Designing a Minibinder against L-Ectoine Synthase

The target is L-ectoine synthase from Nocardia, or one domain of it: MIVRTIRDITGTDRQVDTDHWISKRIVLSDDDVGFSYHETTVAAGTETPLHYPDYIEAVWLIEGHGHLIDRDSETAHTLAPGTMYLLDGHERHTIIADTRLRMYCVFAPAVPPGSD

The binder starts as this 71-residue minibinder: QKELSKEETREIFRELFRRAKKQVKRAKKFMKKNGATPESRKELRKARRYYAVIVRAAKRDPELAKEFAKQ

Predicted complex (target, then binder):
Amino acid sequence: MIVRTIRDITGTDRQVDTDHWISKRIVLSDDDVGFSYHETTVAAGTETPLHYPDYIEAVWLIEGHGHLIDRDSETAHTLAPGTMYLLDGHERHTIIADTRLRMYCVFAPAVPPGSD
Amino acid sequence: QKELSKEETREIFRELFRRAKKQVKRAKKFMKKNGATPESRKELRKARRYYAVIVRAAKRDPELAKEFAKQ
Repeated sequence: MIVRTIRDITGTDRQVDTDHWISKRIVLSDDDVGFSYHETTVAAGTETPLHYPDYIEAVWLIEGHGHLIDRDSETAHTLAPGTMYLLDGHERHTIIADTRLRMYCVFAPAVPPGSD
Repeated sequence: QKELSKEETREIFRELFRRAKKQVKRAKKFMKKNGATPESRKELRKARRYYAVIVRAAKRDPELAKEFAKQ
């Protein structure tokens, strides 16, 4: 059994900061469970194109508003508290943060330490 | 998996803008051909929403804002 809090990992090497987001990695490949689990905070007013060809990602948005652009199907989806999305097709996508976003993200397979 | 450069992101948005304009044109042509049906109205609304989201987001970048202002 593993128990961690966001406070336990804040400011440690499990926190990765970029210009657009902060990732707090609750579960990583070092935990050897086949997936990783992150809290991600996205800065307000940013547009972030992303593509994870080697991972499936599920996201649960807890706080904030924005849009998710599916660049493969050329569609836009609203992001609001309670929105869940699953990138089961390795979709090229863009996160548009109209406000600060706070979300929980699951990746499979697990993300290695220090990866973005 | 890695953060794209600012210029790579701009190039993605230039292509998104081009495709979004094309979507609106196709939806308008579809409505003109088939009349204002529930289906054609839905397609035009989707295309216009996509276009609006792309344009508003792209204009947050100063370089793209200047480019799109010349449109």

Everything here, structures and binding outcomes alike, is computed rather than measured, so whether any of these designs really binds is unknown.

The site is a patch of target β-strands with loops at its edges. Its strands present a mixed surface: apolar I69, A76 and I96, the flat ring of H67, the threonines T78 and T94, and acidic E47 and E74. The loops add D19, H20, P49's neighbor Y52, R71 and D98. The binder meets this patch with an N-terminal loop and two helices. In the starting model, helix 1 lays L16 and F13 against the strands and pairs R19 with target E74. Helix 2 brings Y50, V53 and A57 to the strands, while R56 and R60 form salt bridges with target acids. This starting binder is the first template, and each design is compared with the template of its moment.

1. The first design carries T9->S, near the start of helix 1. In the template, T9 packs against target P49. The design is less likely to bind, by the model, and the template stays. No reliable contact can be assigned to S9. Serine lacks threonine's methyl group, so a likely reason is weaker apolar packing against the proline.

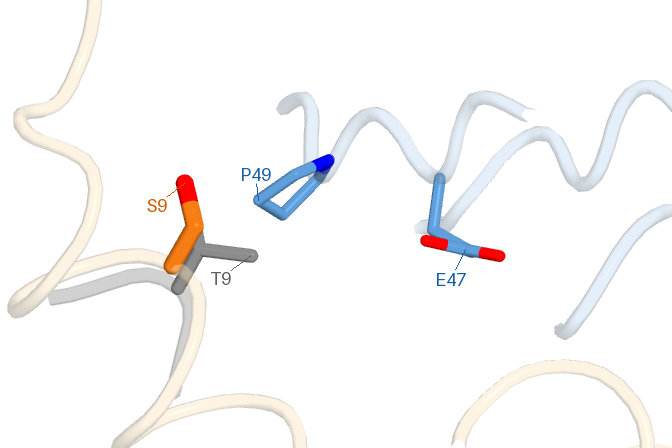
Close-up of T9->S with target residues E47 and P49; the old side chain is gray, the new one orange and the target's residues blue. Each close-up shows one of several predicted models, with close polar atoms joined by dashes; the text counts only contacts that most of the models share.

2. The next change is A57->P, in the middle of helix 2, where A57 packs on target E47 and I96. This design underperforms the template in silico and is not carried forward. The model does not place P57 with any confidence. Proline fits poorly in the middle of a helix, because it cannot make the usual backbone hydrogen bond, and that probably costs helix 2 some of its order.

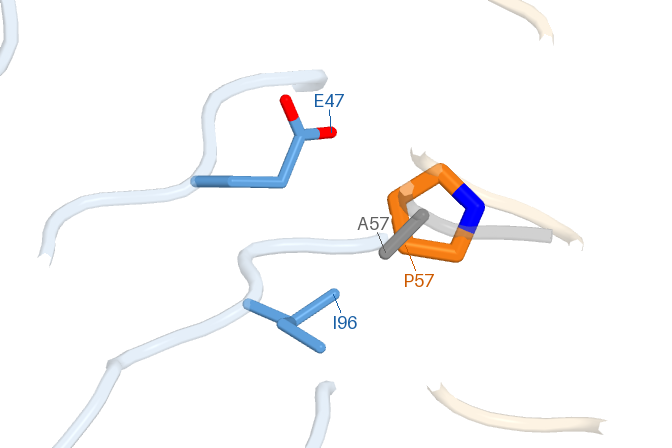
Close-up of A57->P with target residues E47 and I96.

3. Here the change is I12->Y on helix 1. I12 packs on target P49 and R71. The design is predicted to bind about as well as the template, which is kept. Y12 holds both contacts and adds packing and a hydrogen bond to T94, while binder E3 gains contact with T18. Against that, T9 loses P49 and F13 loses T94. The gains and losses may simply offset one another.

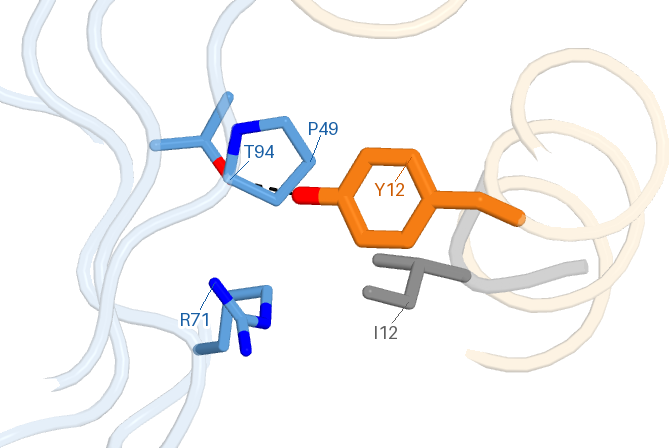
Close-up of I12->Y with target residues P49, R71 and T94.

4. This design has K2->E in the N-terminal loop. K2 sits at the rim of the interface, with only marginal contact to target D116. The design is predicted to bind more weakly than the template, which remains in place. E2 has no dependable position in the model. The change swaps a positive charge for a negative one near an acidic target residue, so repulsion is a plausible cause.

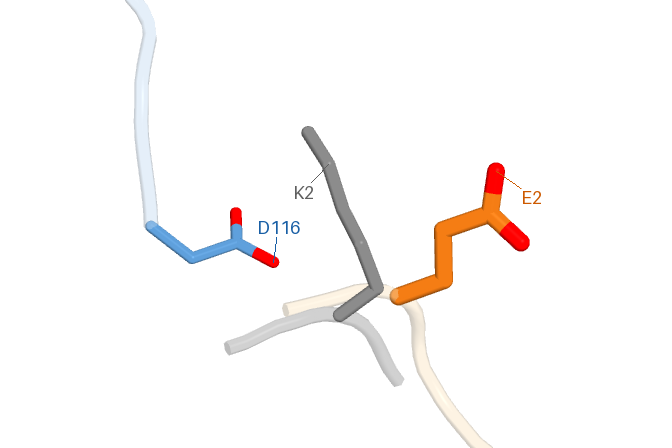
Close-up of K2->E with target residue D116.

5. A57 changes again, this time A57->V. The template's alanine still packs on target E47 and I96 from helix 2. By the model, the design is less likely to bind, and the template is unchanged. The contacts of V57 cannot be read with confidence. Valine is apolar like alanine but larger, which hints that space beside these strands is short.

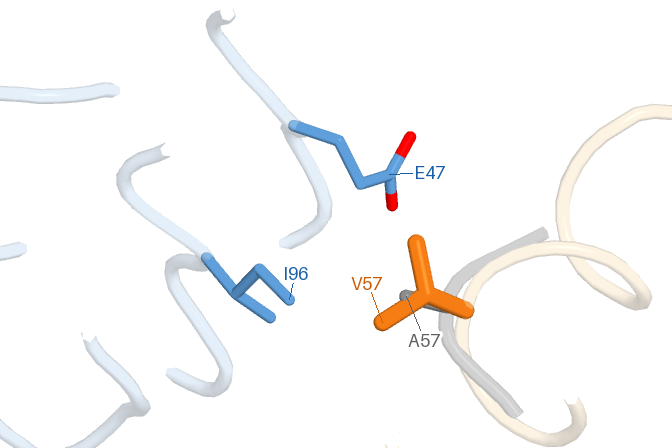
Close-up of A57->V with target residues E47 and I96.

6. One turn earlier on helix 2, the change is V53->N. V53 packs on target H67 and A76, toward the middle of the patch. In silico the design underperforms the template, which stays. N53 has no trustworthy contacts to describe. Asparagine puts a polar amide where an apolar side chain had been, and the likely penalty is burying that group without a good partner.

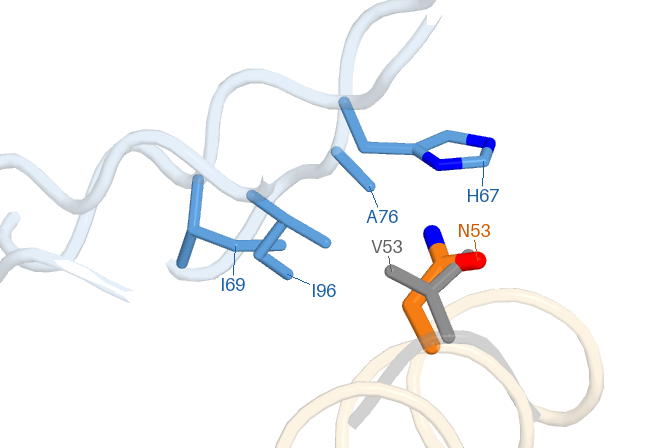
Close-up of V53->N, laid onto the earlier design's pose, with target residues H67, I69, A76 and I96.

7. The change is A57->W, at the helix 2 position that packs on target E47 and I96. The design is predicted to bind more weakly, and the template is retained. Where W57 would settle is not resolved. Tryptophan is far bulkier than alanine, so crowding against the strands is the simplest inference, in keeping with the valine result.

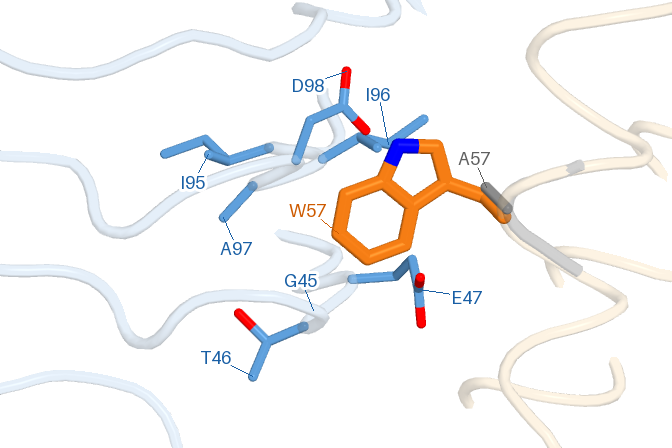
Close-up of A57->W, laid onto the earlier design's pose, with target residues G45, T46, E47, I95, I96, A97 and D98.

8. On helix 1, the change is F13->R. F13 lays its aromatic ring on target E47 and T94. This design is less likely to bind than the template, by the model, and is set aside. No firm contact is seen for R13. Arginine could in principle pair with E47, but it gives up the apolar ring, and that loss seems to matter more here.

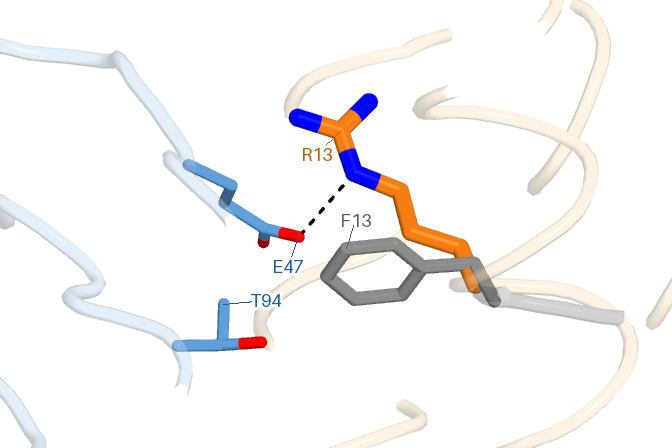
Close-up of F13->R with target residues E47 and T94.

9. This design carries R49->F, near the start of helix 2. R49 makes a hydrogen bond to target T78. The design outperforms the template in silico by a wide margin and becomes the new template. F49 gives up the bond to T78 and packs on H67 and A76 instead. Nearby, V53 gains I69, although A57 loses E47. An aromatic side chain probably suits this partly apolar surface better than a charged one.

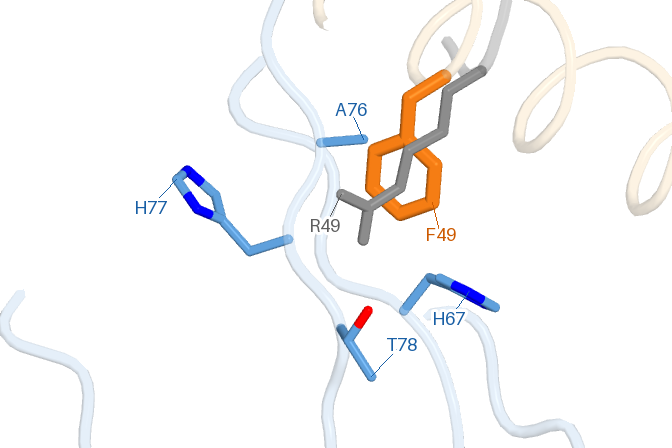
Close-up of R49->F with target residues H67, A76, H77 and T78.

10. With F49 in place, the change moves to the N-terminal loop: E3->Y. In the template, E3 packs on target D19 and its side chain hydrogen-bonds to D19's backbone, yet its negative charge lies close to that of D19. The design is predicted to bind about equally well, so the template stays. Y3 turns to H20, with packing and a hydrogen bond, while Q1 loses H51. Relief from like charges may be balanced by the lost contacts.

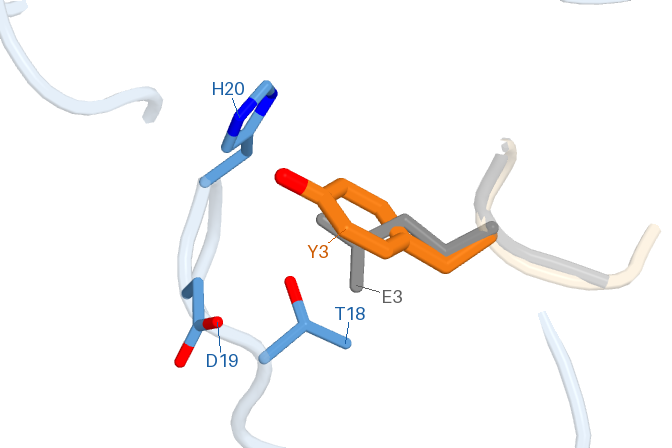
Close-up of E3->Y with target residues T18, D19 and H20.

11. The change is Y50->F, next to F49 on helix 2. Y50 packs on target I69, E74, T75 and A76. The design is predicted to bind more tightly than the template and replaces it. F50 keeps I69, E74 and T75 but no longer packs on A76, so the contact list does not explain the gain. One possibility is that the tyrosine hydroxyl, which makes no hydrogen bond to the target in the model, was costly to bury.

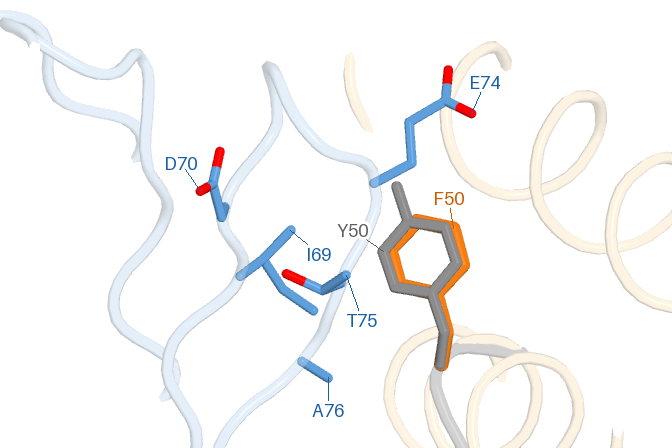
Close-up of Y50->F with target residues I69, D70, E74, T75 and A76.

12. Back on helix 1, the change is L16->K. L16 packs on target I69 and R71. By the model, this design is far less likely to bind, and the template holds. K16 cannot be placed reliably. Lysine brings a positive charge to a spot that touches apolar I69 and positively charged R71, and neither neighbor should welcome it.

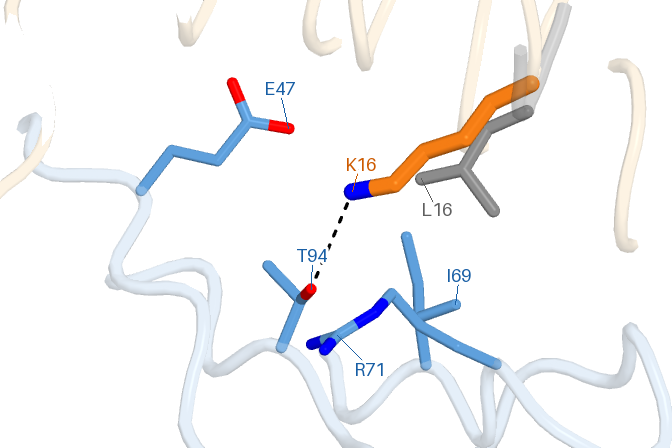
Close-up of L16->K with target residues E47, I69, R71 and T94.

13. This design has R60->T, toward the end of helix 2. R60 packs on target G45 and forms salt bridges with both E47 and D98. The design underperforms the template in silico by a large margin and is not kept. T60 still packs on E47 and hydrogen-bonds to it, and R56 picks up a salt bridge with D98, but F50 loses I69. Threonine is short and uncharged, so it cannot replace the paired charges, which is the probable reason.

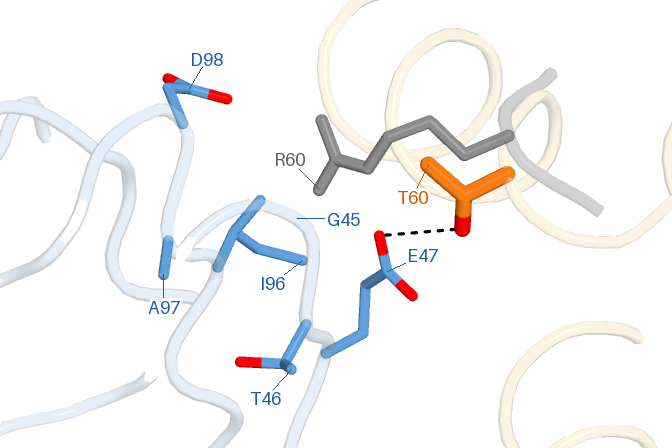
Close-up of R60->T with target residues G45, T46, E47, I96, A97 and D98.

14. I12 changes once more, now I12->V. In the template it packs on target P49 and R71 from helix 1. The design is predicted to bind on a par with the template, which stays as it is. V12 keeps P49 and loses R71. Valine is only slightly smaller than isoleucine and just as apolar, so the contact with R71 seems to count for little.

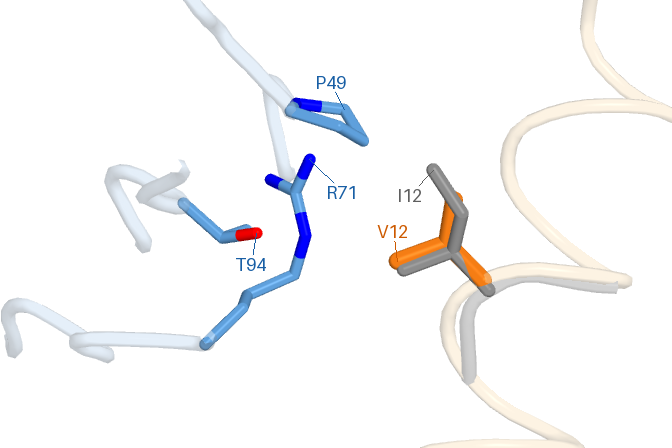
Close-up of I12->V with target residues P49, R71 and T94.

15. The change is L16->I, at the helix 1 position that packs on target I69 and R71. The design is predicted to bind much more weakly, and the template is kept. I16 has only a faint contact with R71 and none with I69, and F13 loses T94. Leucine and isoleucine have the same atoms and similar greasiness, so the difference presumably lies in shape: isoleucine branches closer to the backbone.

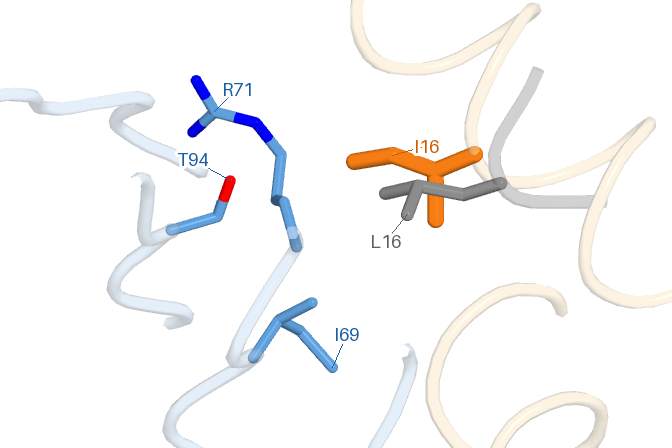
Close-up of L16->I with target residues I69, R71 and T94.

16. A57->V returns, now on a template that carries F49 and F50. A57 again packs on target E47 and I96. The design is less likely to bind than this template, by the model, and goes no further. V57 packs on the same two residues, so the contacts do not account for the drop. Tightness around the larger side chain remains a reasonable guess.

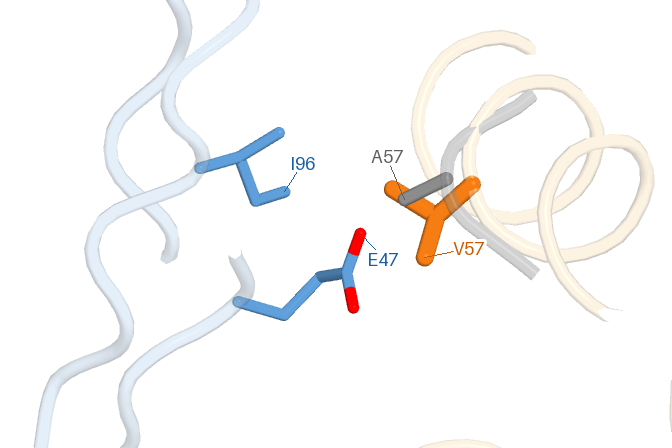
Close-up of A57->V with target residues E47 and I96.

17. This design carries F49->W on helix 2. F49 packs on target H67, A76 and H77. In silico, the design falls far short of the template, which is retained. W49 keeps H67 but loses A76 and H77, while I54 gains I69. Tryptophan is aromatic too, so ring character alone is not enough; its larger size probably fits less well here.

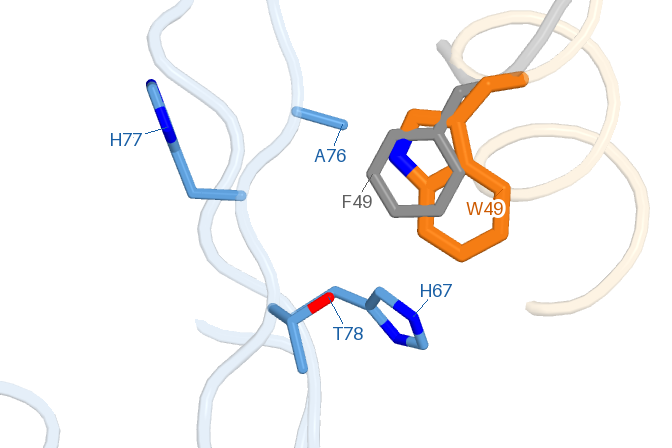
Close-up of F49->W with target residues H67, A76, H77 and T78.

18. The loop position changes again, with E3->L. E3 packs on target D19 and hydrogen-bonds through its side chain to D19's backbone, with the two acids close together. This design is predicted to bind more tightly than the template and takes its place. L3 gives up the hydrogen bond but packs on both D19 and H20. Leucine removes the like charge, as tyrosine did, but also keeps its packing on D19, which may be why it does better.

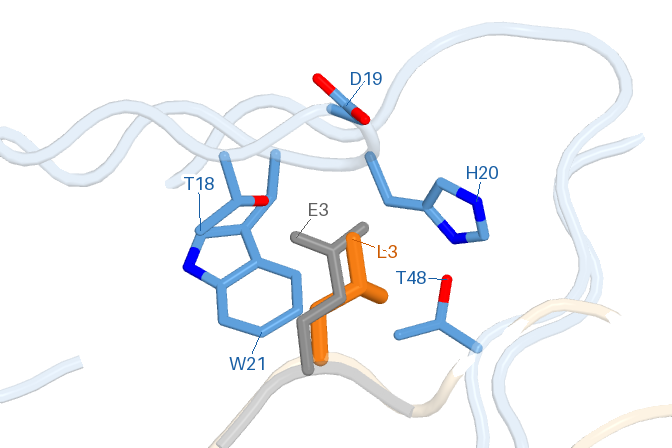
Close-up of E3->L with target residues T18, D19, H20, W21 and T48.

19. The change is R56->S on helix 2. In this template R56 has only a slight contact with target H67, its earlier salt bridge with D98 being absent. The design is predicted to bind about as well as the template, which is unchanged. S56 makes no steady contact with the target. Since the arginine was doing little at the interface, there was probably little to lose.

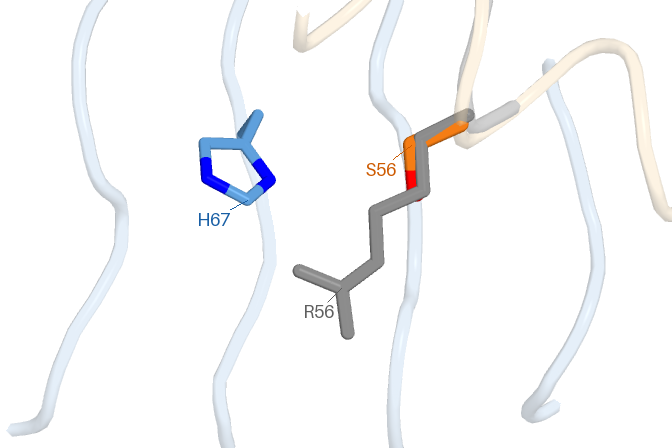
Close-up of R56->S with target residue H67.

The best design overall is therefore the one from paragraph 18, with E3->L + R49->F + Y50->F relative to the start: QKLLSKEETREIFRELFRRAKKQVKRAKKFMKKNGATPESRKELRKARFFYAVIVRAAKRDPELAKEFAKQ

It is predicted to bind far more tightly than the starting design, and the model is confident in its interface.

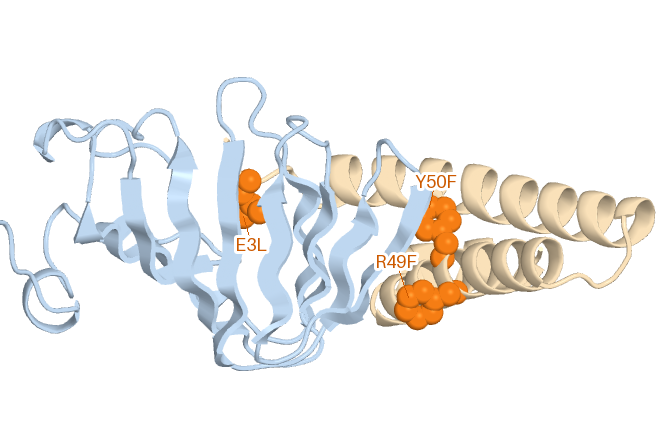
The whole final complex, with the target in pale blue, the binder in pale orange, and the side chains that differ from the start as orange spheres.

What does this target want from a binder? The predictions favor an apolar center with charge kept to the edges. On helix 2, position 49 calls for phenylalanine, packed on H67, A76 and H77: arginine is predicted to be much weaker, and so is the larger tryptophan. Position 50 favors phenylalanine over tyrosine against I69, E74 and T75, though the contacts do not show why. V53 should stay apolar, since asparagine is disfavored beside H67 and A76. Position 57 should stay small; proline, valine and tryptophan all do worse than alanine near I96, and valine does so on two templates.

On helix 1, L16 is the most exacting position. It packs on I69 and R71, and both lysine and isoleucine cost a great deal, so it needs leucine's shape as well as its apolar character. F13 should keep its ring on E47 and T94 rather than become arginine, and T9 is preferred to serine against P49. Position 12 is forgiving: isoleucine, valine and tyrosine are predicted to perform about equally.

Charge helps where it meets its opposite. R60 should remain, paired with E47 and D98, since threonine is predicted to be far weaker. R19 pairs with E74 in the same way, though no change examined it. R56 appears dispensable in the final design. In the N-terminal loop, avoid adding negative charge near D116, and at position 3 prefer leucine, which packs on D19 and H20. Tyrosine there only matches glutamate, so removing the acid does not by itself secure a gain.